User: Which surface of the target does this antibody Fv cover? The target is a DUF4286 domain-containing protein from Cytophagales, possibly just one domain of it.

Target: MVVYNVTMNVDSGIEKDWFQWMKDIHIKNVIETGYFVDCKVFQLISDEPQGTTYAFQYFADAYEDVLKYQEEHGARLQMEVVSRYGDKVMSFRTMLEQVHQHIG

Starting Fv: VH: QVQLVQSGAEVKKPGASVKVSCKASGYTFTYYLIHWVRQAPGQGLEWMGYIIPESGSTKYNEKFKGKATMTSDTSASTAYMELSSLRSDDTAVYYCARYDLLTYSMDYWGQGTTVTVSS VL: DIVMTQSPSTLSASVGDRVTITCKASQSVFNVLAWYQQKPGKAPKLLISDANTLHSGVPSRFSGSGSGTEFTLTISSLQPDDFATYFCQQSVYFPSTFGQGTKLEIK

Modelled complex:
Amino acid sequence: MVVYNVTMNVDSGIEKDWFQWMKDIHIKNVIETGYFVDCKVFQLISDEPQGTTYAFQYFADAYEDVLKYQEEHGARLQMEVVSRYGDKVMSFRTMLEQVHQHIG
Amino acid sequence: QVQLVQSGAEVKKPGASVKVSCKASGYTFTYYLIHWVRQAPGQGLEWMGYIIPESGSTKYNEKFKGKATMTSDTSASTAYMELSSLRSDDTAVYYCARYDLLTYSMDYWGQGTTVTVSS
Amino acid sequence: DIVMTQSPSTLSASVGDRVTITCKASQSVFNVLAWYQQKPGKAPKLLISDANTLHSGVPSRFSGSGSGTEFTLTISSLQPDDFATYFCQQSVYFPSTFGQGTKLEIK
């Protein structure tokens, strides 16, 4: 299991519109590519001086699925965000591999 | 296969304007930003700003606000930068570059357009 | 503005040498740093993105490392084609900024 983690820092002035659009449109577009089985969204709990930070965790079966997603859809889907919100949303990406699961 | 071809060199007098073009091919033009970078003679690289071809939105380095105007024509896959009220210290090579939103880098560059401002 | 400082400003070396160029950011840019090569009269060419990822077609003798505020470009065995000026760049924060350049000259 691999997590394609997209961290977004969002300007407070557009946060509500952006989050509704993410839920209604963008996350669905990412999932519809077929490379991810699930997405979990987290908000960073901290006192940030600029904007609010969210983590969009897209779950893929393998690292290769993330690479194919990036090659085939990455530019288009990132431009979808940037064309709508410009520099009021900043994004960066990390990839996480599941190395253990403990059931409690 | 990705290519950016810029318009040719320009010689201008102080006070004139110049419009540099940057024609893109080999990729979907609206999926990438176009950044503009200048290089004065014997100097390093200086970021001027970008345009988002999809929306037409721009962001300028504060140093070039009022000097540079960036536009694009998505039907022609072409970006433009106009420099106004030219002065001798505007003499430089001006580059366009395709900007990759996933890596935050300029992965393909135009060949450069030399603008010379002399009286 | 984020100041990017390269060292050295000029480096003289011979074919076959291992060379190292450093780039320091005035504040953290995470791992998001690009390296470019520029030859006289030519446009810059992307070598490395994300501090350590080689761009397509770049020879494997080039490598990058670092994160946060300090980054390194290394050429493991210098070739005649590598004599050029090298620039680092951050684009995490606007305005995007370049280092002042490192001119690599034949000794």
């Amino acid at each position: 299991m691999v997590v394609y983690n997209v961290t977004m820092n969002v300007d407070s002035g557009i946060e509500k519109d952006w989050f509704q659009w993410m839920k209604d449109i963008h996350i669905k577009n990412v999932i519809e590519t077929g490379y991810f089985v699930d997405c979990k969204v987290f908000q960073l709990i901290s006192d940030e001086p600029q904007g609010t930070t969210y983590a969009f965790q897209y779950f893929a079966d393998a690292y290769e699925d993330v690479l194919k997603y990036q090659e085939e859809h990455g530019a288009r889907l990132q431009m979808e965000v940037v064309s709508r919100y410009g520099d009021k949303v900043m994004s960066f990406r990390t990839m996480l591999e599941q190395v253990h699961q403990h059931i409690g | 296969q990705v290519q950016l071809v810029q318009s040719g060199a320009e010689v201008k007098k102080p006070g004139a304007s110049v419009k540099v073009s940057c024609k893109a091919s080999g990729y979907t033009f609206t999926y990438y930003l176009i950044h503009w970078v200048r290089q004065a003679p014997g100097q390093g690289l200086e970021w001027m700003g970008y345009i988002i071809p999809e929306s037409g939105s721009t962001k300028y380095n504060e140093k070039f606000k009022g000097k540079a105007t960036m536009t694009s024509d998505t039907s022609a896959s072409t970006a433009y930068m106009e420099l106004s009220s030219l002065r001798s210290d505007d003499t430089a090579v001006y580059y366009c570059a395709r900007y990759d939103l996933l890596t935050y880098s300029m992965d393909y560059w135009g060949q450069g357009t030399t603008v010379t401002v002399s009286s | 503005d984020i100041v990017m400082t390269q060292s050295p400003s000029t480096l003289s070396a011979s074919v076959g040498d291992r060379v190292t160029i450093t780039c320091k950011a005035s504040q953290s840019v995470f791992n998001v740093l690009a390296w470019y090569q520029q030859k006289p009269g030519k446009a810059p060419k992307l070598l490395i993105s994300d501090a350590n990822t080689l761009h397509s077609g770049v020879p494997s003798r080039f490598s990058g490392s670092g994160s946060g505020t300090e980054f390194t470009l290394t050429i493991s065995s210098l070739q005649p084609d590598d004599f050029a000026t090298y620039f680092c760049q951050q684009s995490v924060y606007f305005p995007s900024t370049f280092g002042q350049g490192t001119k690599l000259e034949i000794k």

Expert: It covers a helical stretch including G74, A75, R76, Q78, M79, V82 and S83, then the loop residue D87 and a strand carrying S91 and R93. Target residues have no prefix, while H: and L: mark the binder's heavy and light chains, each numbered sequentially. All structures and binding changes here come from computational prediction, not measurement.

User: What does Y to V at position H:50 do?

Expert: H:Y50, in CDR-H2, only grazes D87. The candidate is predicted to bind more weakly than the starting design. It has no reliable placement on the target, so its contacts are unknown. The tyrosine may support neighbouring binder residues in a way the smaller valine cannot.

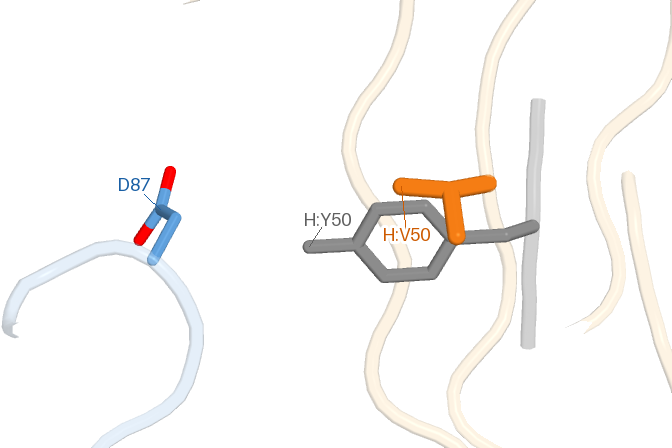
Y to V at position H:50 beside D87, with the old side chain gray, the new one orange and target residues blue. These views use one predicted model apiece and draw its polar contacts as dashes; the description keeps to bonds found in a majority of the models.

User: And Y to G at position H:31?

Expert: H:Y31, in CDR-H1, rests against A75 and R76. Predicted binding is weaker, and the candidate's position on the target is uncertain. Glycine removes the side chain and frees the backbone, either of which could loosen this loop's hold on the helix.

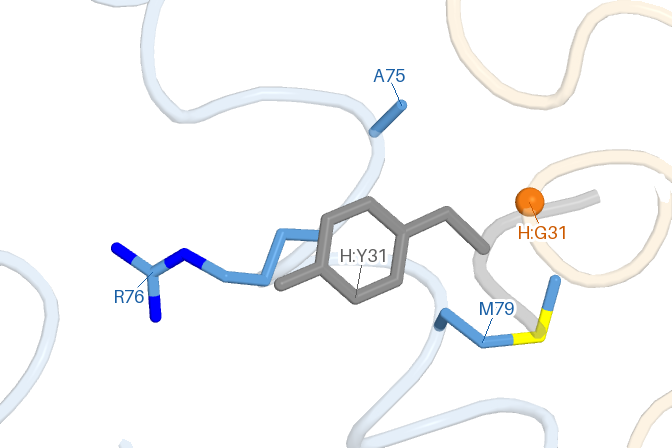
Y to G at position H:31, with A75, R76 and M79.

User: What about L to F at position H:102?

Expert: H:L102, in CDR-H3, lies against G74, Q78 and R93, spanning helix and strand. With phenylalanine, the Fv is predicted to bind more weakly. No dependable arrangement emerges; the rigid ring may be too bulky for that space.

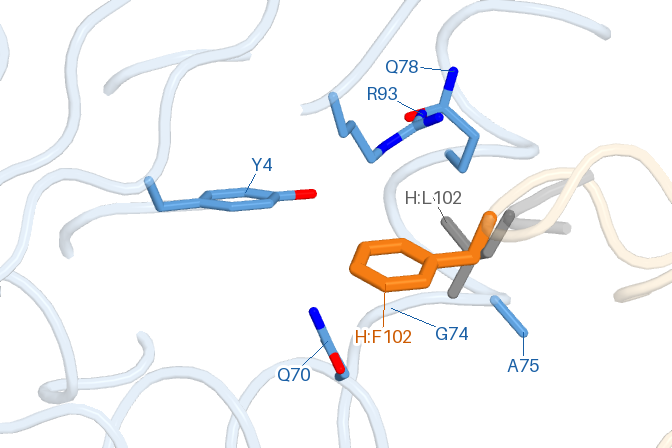
L to F at position H:102, with target residues including G74, Q78 and R93.

User: How does Y to D at position H:31 fare?

Expert: This again replaces the tyrosine touching A75 and R76. Predicted binding is about the same, so the tyrosine stays. Aspartate keeps contact with R76, whose positive charge may suit it. The ring thus seems dispensable, provided a suitable side chain takes its place.

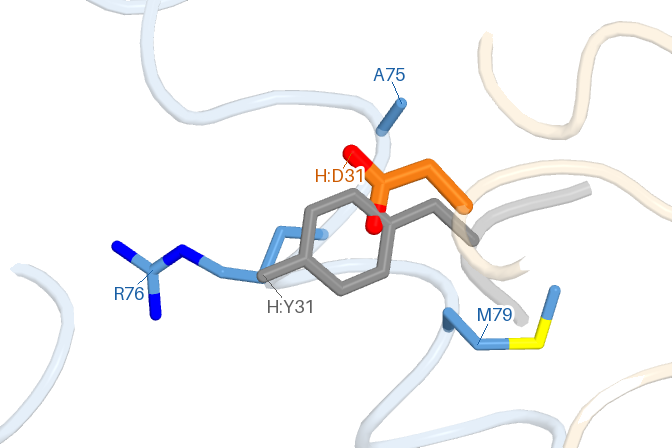
Y to D at position H:31, with A75, R76 and M79.

User: What happens with L to I at position H:101?

Expert: H:L101, in CDR-H3, sits against Q78, M79 and V82. The candidate is expected to bind more weakly, and its bound position is unresolved. The two side chains are equal in size, so isoleucine's branching next to the backbone may be what disturbs the loop.

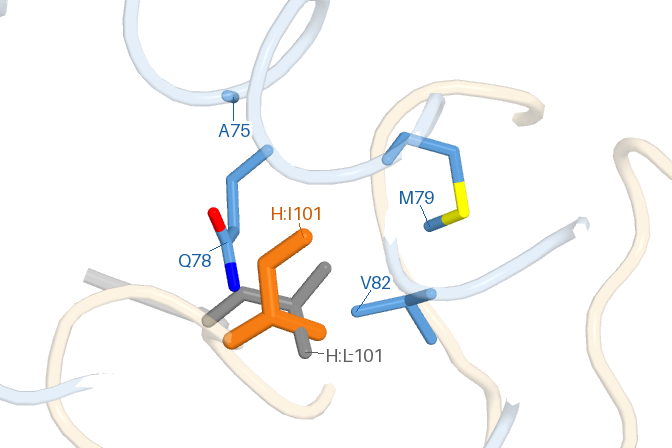
L to I at position H:101, with A75, Q78, M79 and V82.

User: And Y to W at position H:32?

Expert: H:Y32, in CDR-H1, touches A75. Tryptophan weakens predicted binding and leaves no trustworthy picture of the complex. Its larger double ring may not fit where the tyrosine meets the helix.

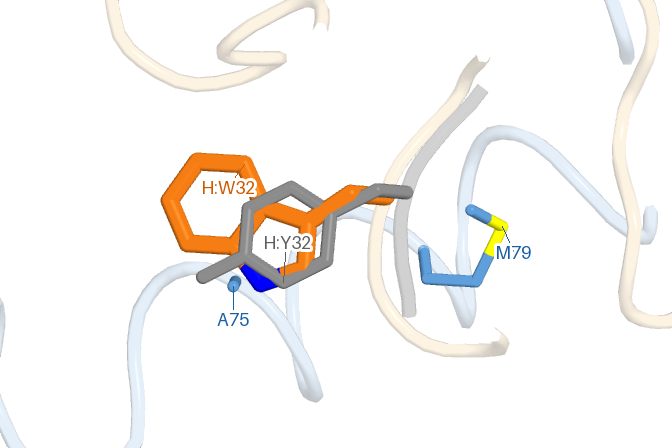
Y to W at position H:32, with A75 and M79.

User: What does L to E at position H:102 do?

Expert: The leucine contacts G74, Q78 and R93. This candidate is predicted to bind more weakly. Glutamate could in principle pair with R93, but there is no reliable structure to show that. Together with the phenylalanine result, this suggests a preference for a moderately sized nonpolar side chain.

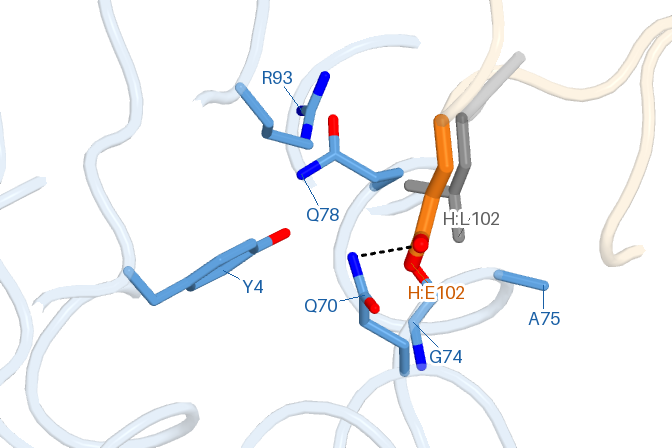
L to E at position H:102, with target residues including G74, Q78 and R93.

User: What about Y to F at position L:93?

Expert: L:Y93, in CDR-L3, has no consistent target contact. The candidate is predicted to bind more tightly and becomes the best design so far. L:F93 now meets M90, and neighbouring L:V92 gains contact with the target's F92. Removing the hydroxyl probably helps the loop settle against this hydrophobic part of the strand.

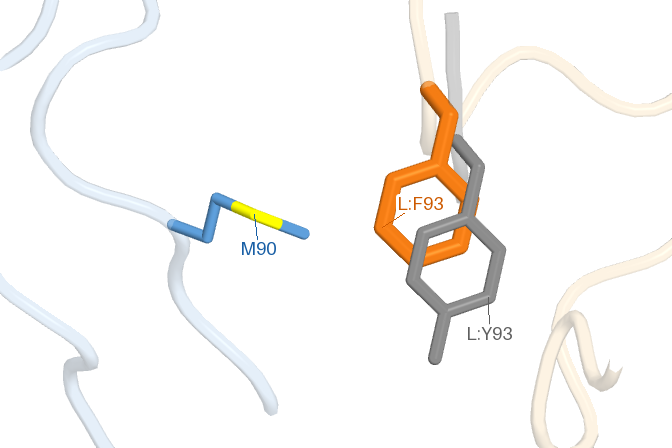
Y to F at position L:93, with M90.

User: On that design, what does I to F at position H:52 do?

Expert: H:I52, in CDR-H2, leans on M79 and S83 in that design. Predicted binding is far weaker, so isoleucine stays. The candidate cannot be placed with confidence, perhaps because the ring crowds a closely fitting patch of the helix.

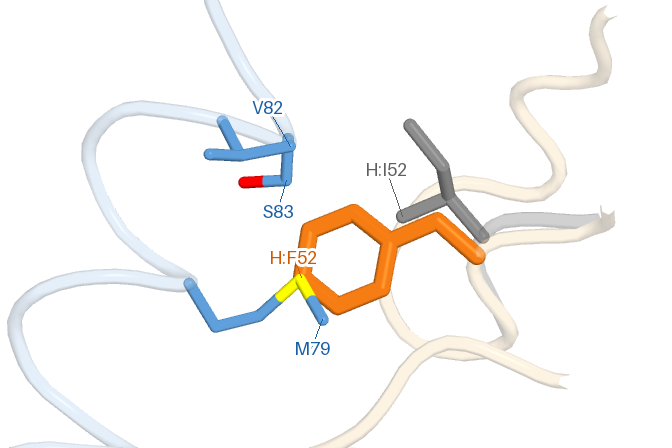
I to F at position H:52, overlaid on the earlier design's pose, with M79, V82 and S83.

User: And H to R at position L:55?

Expert: L:H55, in CDR-L2, makes no lasting contact with the target. Modelled binding hardly changes, and the substitution is dropped. Arginine finds no partner either, probably because the position is too distant.

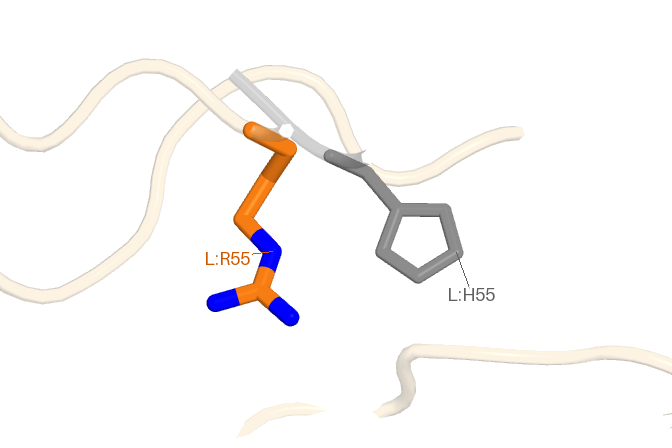
H to R at position L:55, with no target residue near enough to draw.

User: How does S to N at position H:55 fare?

Expert: H:S55, in CDR-H2, just brushes S83. Tighter binding is predicted, so this substitution joins L:F93 in the best design so far. Asparagine forms a hydrogen bond to the backbone of S83. Its longer side chain plausibly spans a gap that serine cannot.

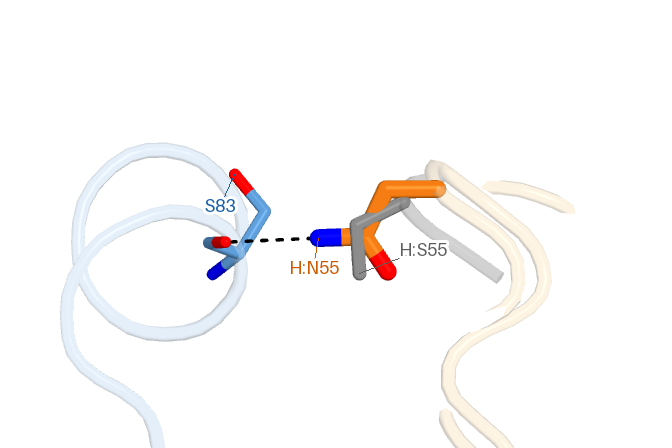
S to N at position H:55, with S83.

User: What about F to I at position L:93?

Expert: In the best design so far, L:F93 no longer touches the target consistently. The candidate is predicted to bind about as tightly, and phenylalanine is retained. Isoleucine also lacks a stable contact. The earlier gain may therefore owe more to losing tyrosine's hydroxyl than to any particular fit of the ring.

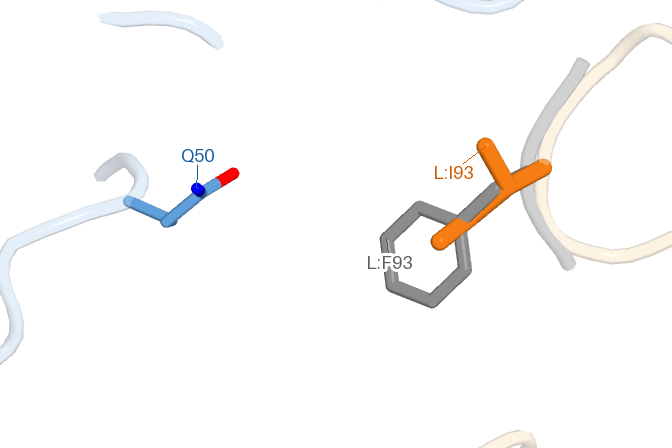
F to I at position L:93, with the target's Q50.

User: And F to M at position L:30?

Expert: L:F30, in CDR-L1, lies against the target's F92. Computed binding stays level, so the substitution is not kept. Methionine touches F92 too, suggesting that a flexible nonpolar side chain can stand in for the ring.

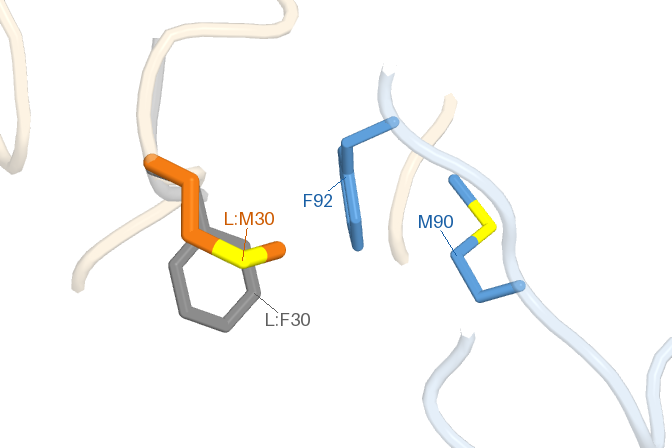
F to M at position L:30, with M90 and F92.

User: What happens with N to P at position L:31?

Expert: L:N31, also in CDR-L1, has no regular partner on the target. Predicted binding is essentially unchanged, and asparagine stays. Proline does reach F92, but that contact may be too minor to matter, or be offset by its constraint on the backbone.

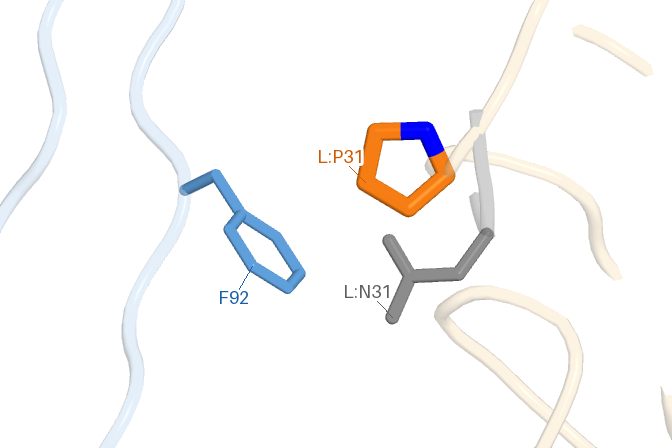
N to P at position L:31, with F92.

User: What does S to N at position H:57 do?

Expert: H:S57, in CDR-H2, makes no persistent target contact. The candidate is expected to bind much as before and is set aside. Unlike H:N55, this asparagine gains no contact, presumably because the target is out of reach.

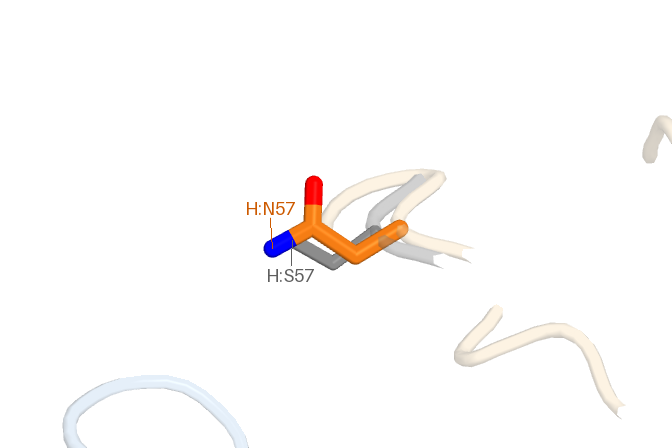
S to N at position H:57, with no target residue near enough to draw.

User: How about L to S at position H:101?

Expert: The leucine still rests on Q78, M79 and V82. Predicted binding is about equal, and leucine is kept. Serine only skims Q78 and V82, so the contacts do not explain its tolerance. Shape near the backbone may matter more here than hydrophobic bulk, although the isoleucine result comes from an earlier design.

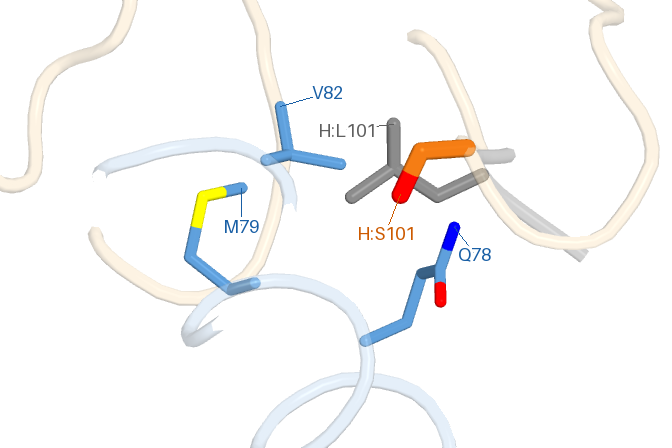
L to S at position H:101, with Q78, M79 and V82.

User: And Y to L at position H:32?

Expert: H:Y32 sits against A75. This candidate is predicted to bind far more weakly and is dropped. Leucine loses A75 and only brushes M79, while neighbouring H:Y31 loses A75 as well. Since tryptophan is also disfavoured, tyrosine's particular shape or hydroxyl may hold CDR-H1 against the helix.

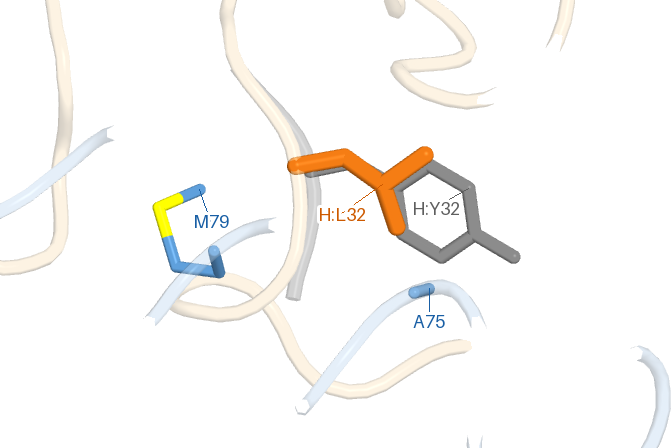
Y to L at position H:32, with A75 and M79.

User: What does P to K at position L:95 do?

Expert: L:P95, in CDR-L3, has no stable contact with the target. The candidate is predicted to bind far more tightly and becomes the best design so far. Lysine makes no stable contact either, but the interface shifts elsewhere. H:Y104 gains M90, L:V32 trades F92 for M90, and L:F93 gains D87, while H:L33 loses M79. Replacing the rigid proline may let CDR-L3 and its neighbours resettle. Whether lysine's charge matters is unclear.

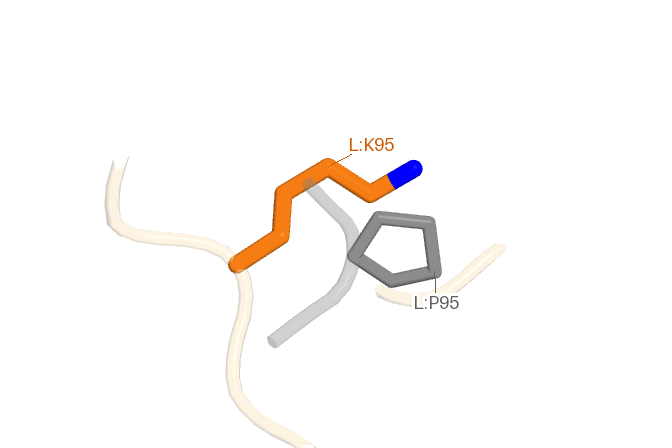
P to K at position L:95, with no target residue near enough to draw.

User: Which design is best overall?

Expert: It combines Y to F at position L:93, S to N at position H:55 and P to K at position L:95. It is predicted to bind far more tightly than the starting Fv, with a confidently modelled interface.

Final Fv: VH: QVQLVQSGAEVKKPGASVKVSCKASGYTFTYYLIHWVRQAPGQGLEWMGYIIPENGSTKYNEKFKGKATMTSDTSASTAYMELSSLRSDDTAVYYCARYDLLTYSMDYWGQGTTVTVSS VL: DIVMTQSPSTLSASVGDRVTITCKASQSVFNVLAWYQQKPGKAPKLLISDANTLHSGVPSRFSGSGSGTEFTLTISSLQPDDFATYFCQQSVFFKSTFGQGTKLEIK

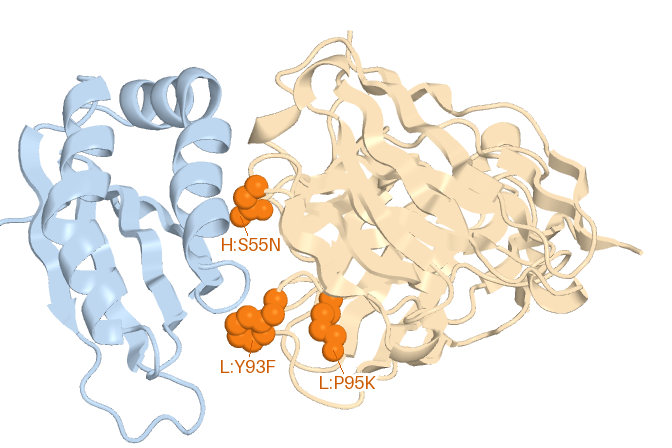
The whole final complex, with the target pale blue, the binder pale orange and side chains that differ from the start as orange spheres.

User: What does this target want from a binder?

Expert: Along the helix, the predictions favour closely fitted side chains: tyrosine at H:32 against A75, isoleucine at H:52 against M79, and leucine at H:102 between G74, Q78 and R93. There is more latitude at H:31, where tyrosine or aspartate meets R76, and at H:101, which accepts leucine or serine.

Polar contacts accompany that packing. Asparagine is favoured at H:55, where it bonds to the S83 backbone. H:K59 forms a salt bridge with D87 and H:Y104 bonds to the S91 backbone, though no candidate tests either.

Toward M90 and F92, the predictions favour nonpolar light-chain residues, with phenylalanine or methionine at L:30 and phenylalanine or isoleucine at L:93. They strongly prefer lysine to proline at L:95, apparently through an indirect effect.

They argue against larger rings at H:32, H:52 and H:102, and against leucine at H:32, glycine at H:31, valine at H:50, isoleucine at H:101 and glutamate at H:102.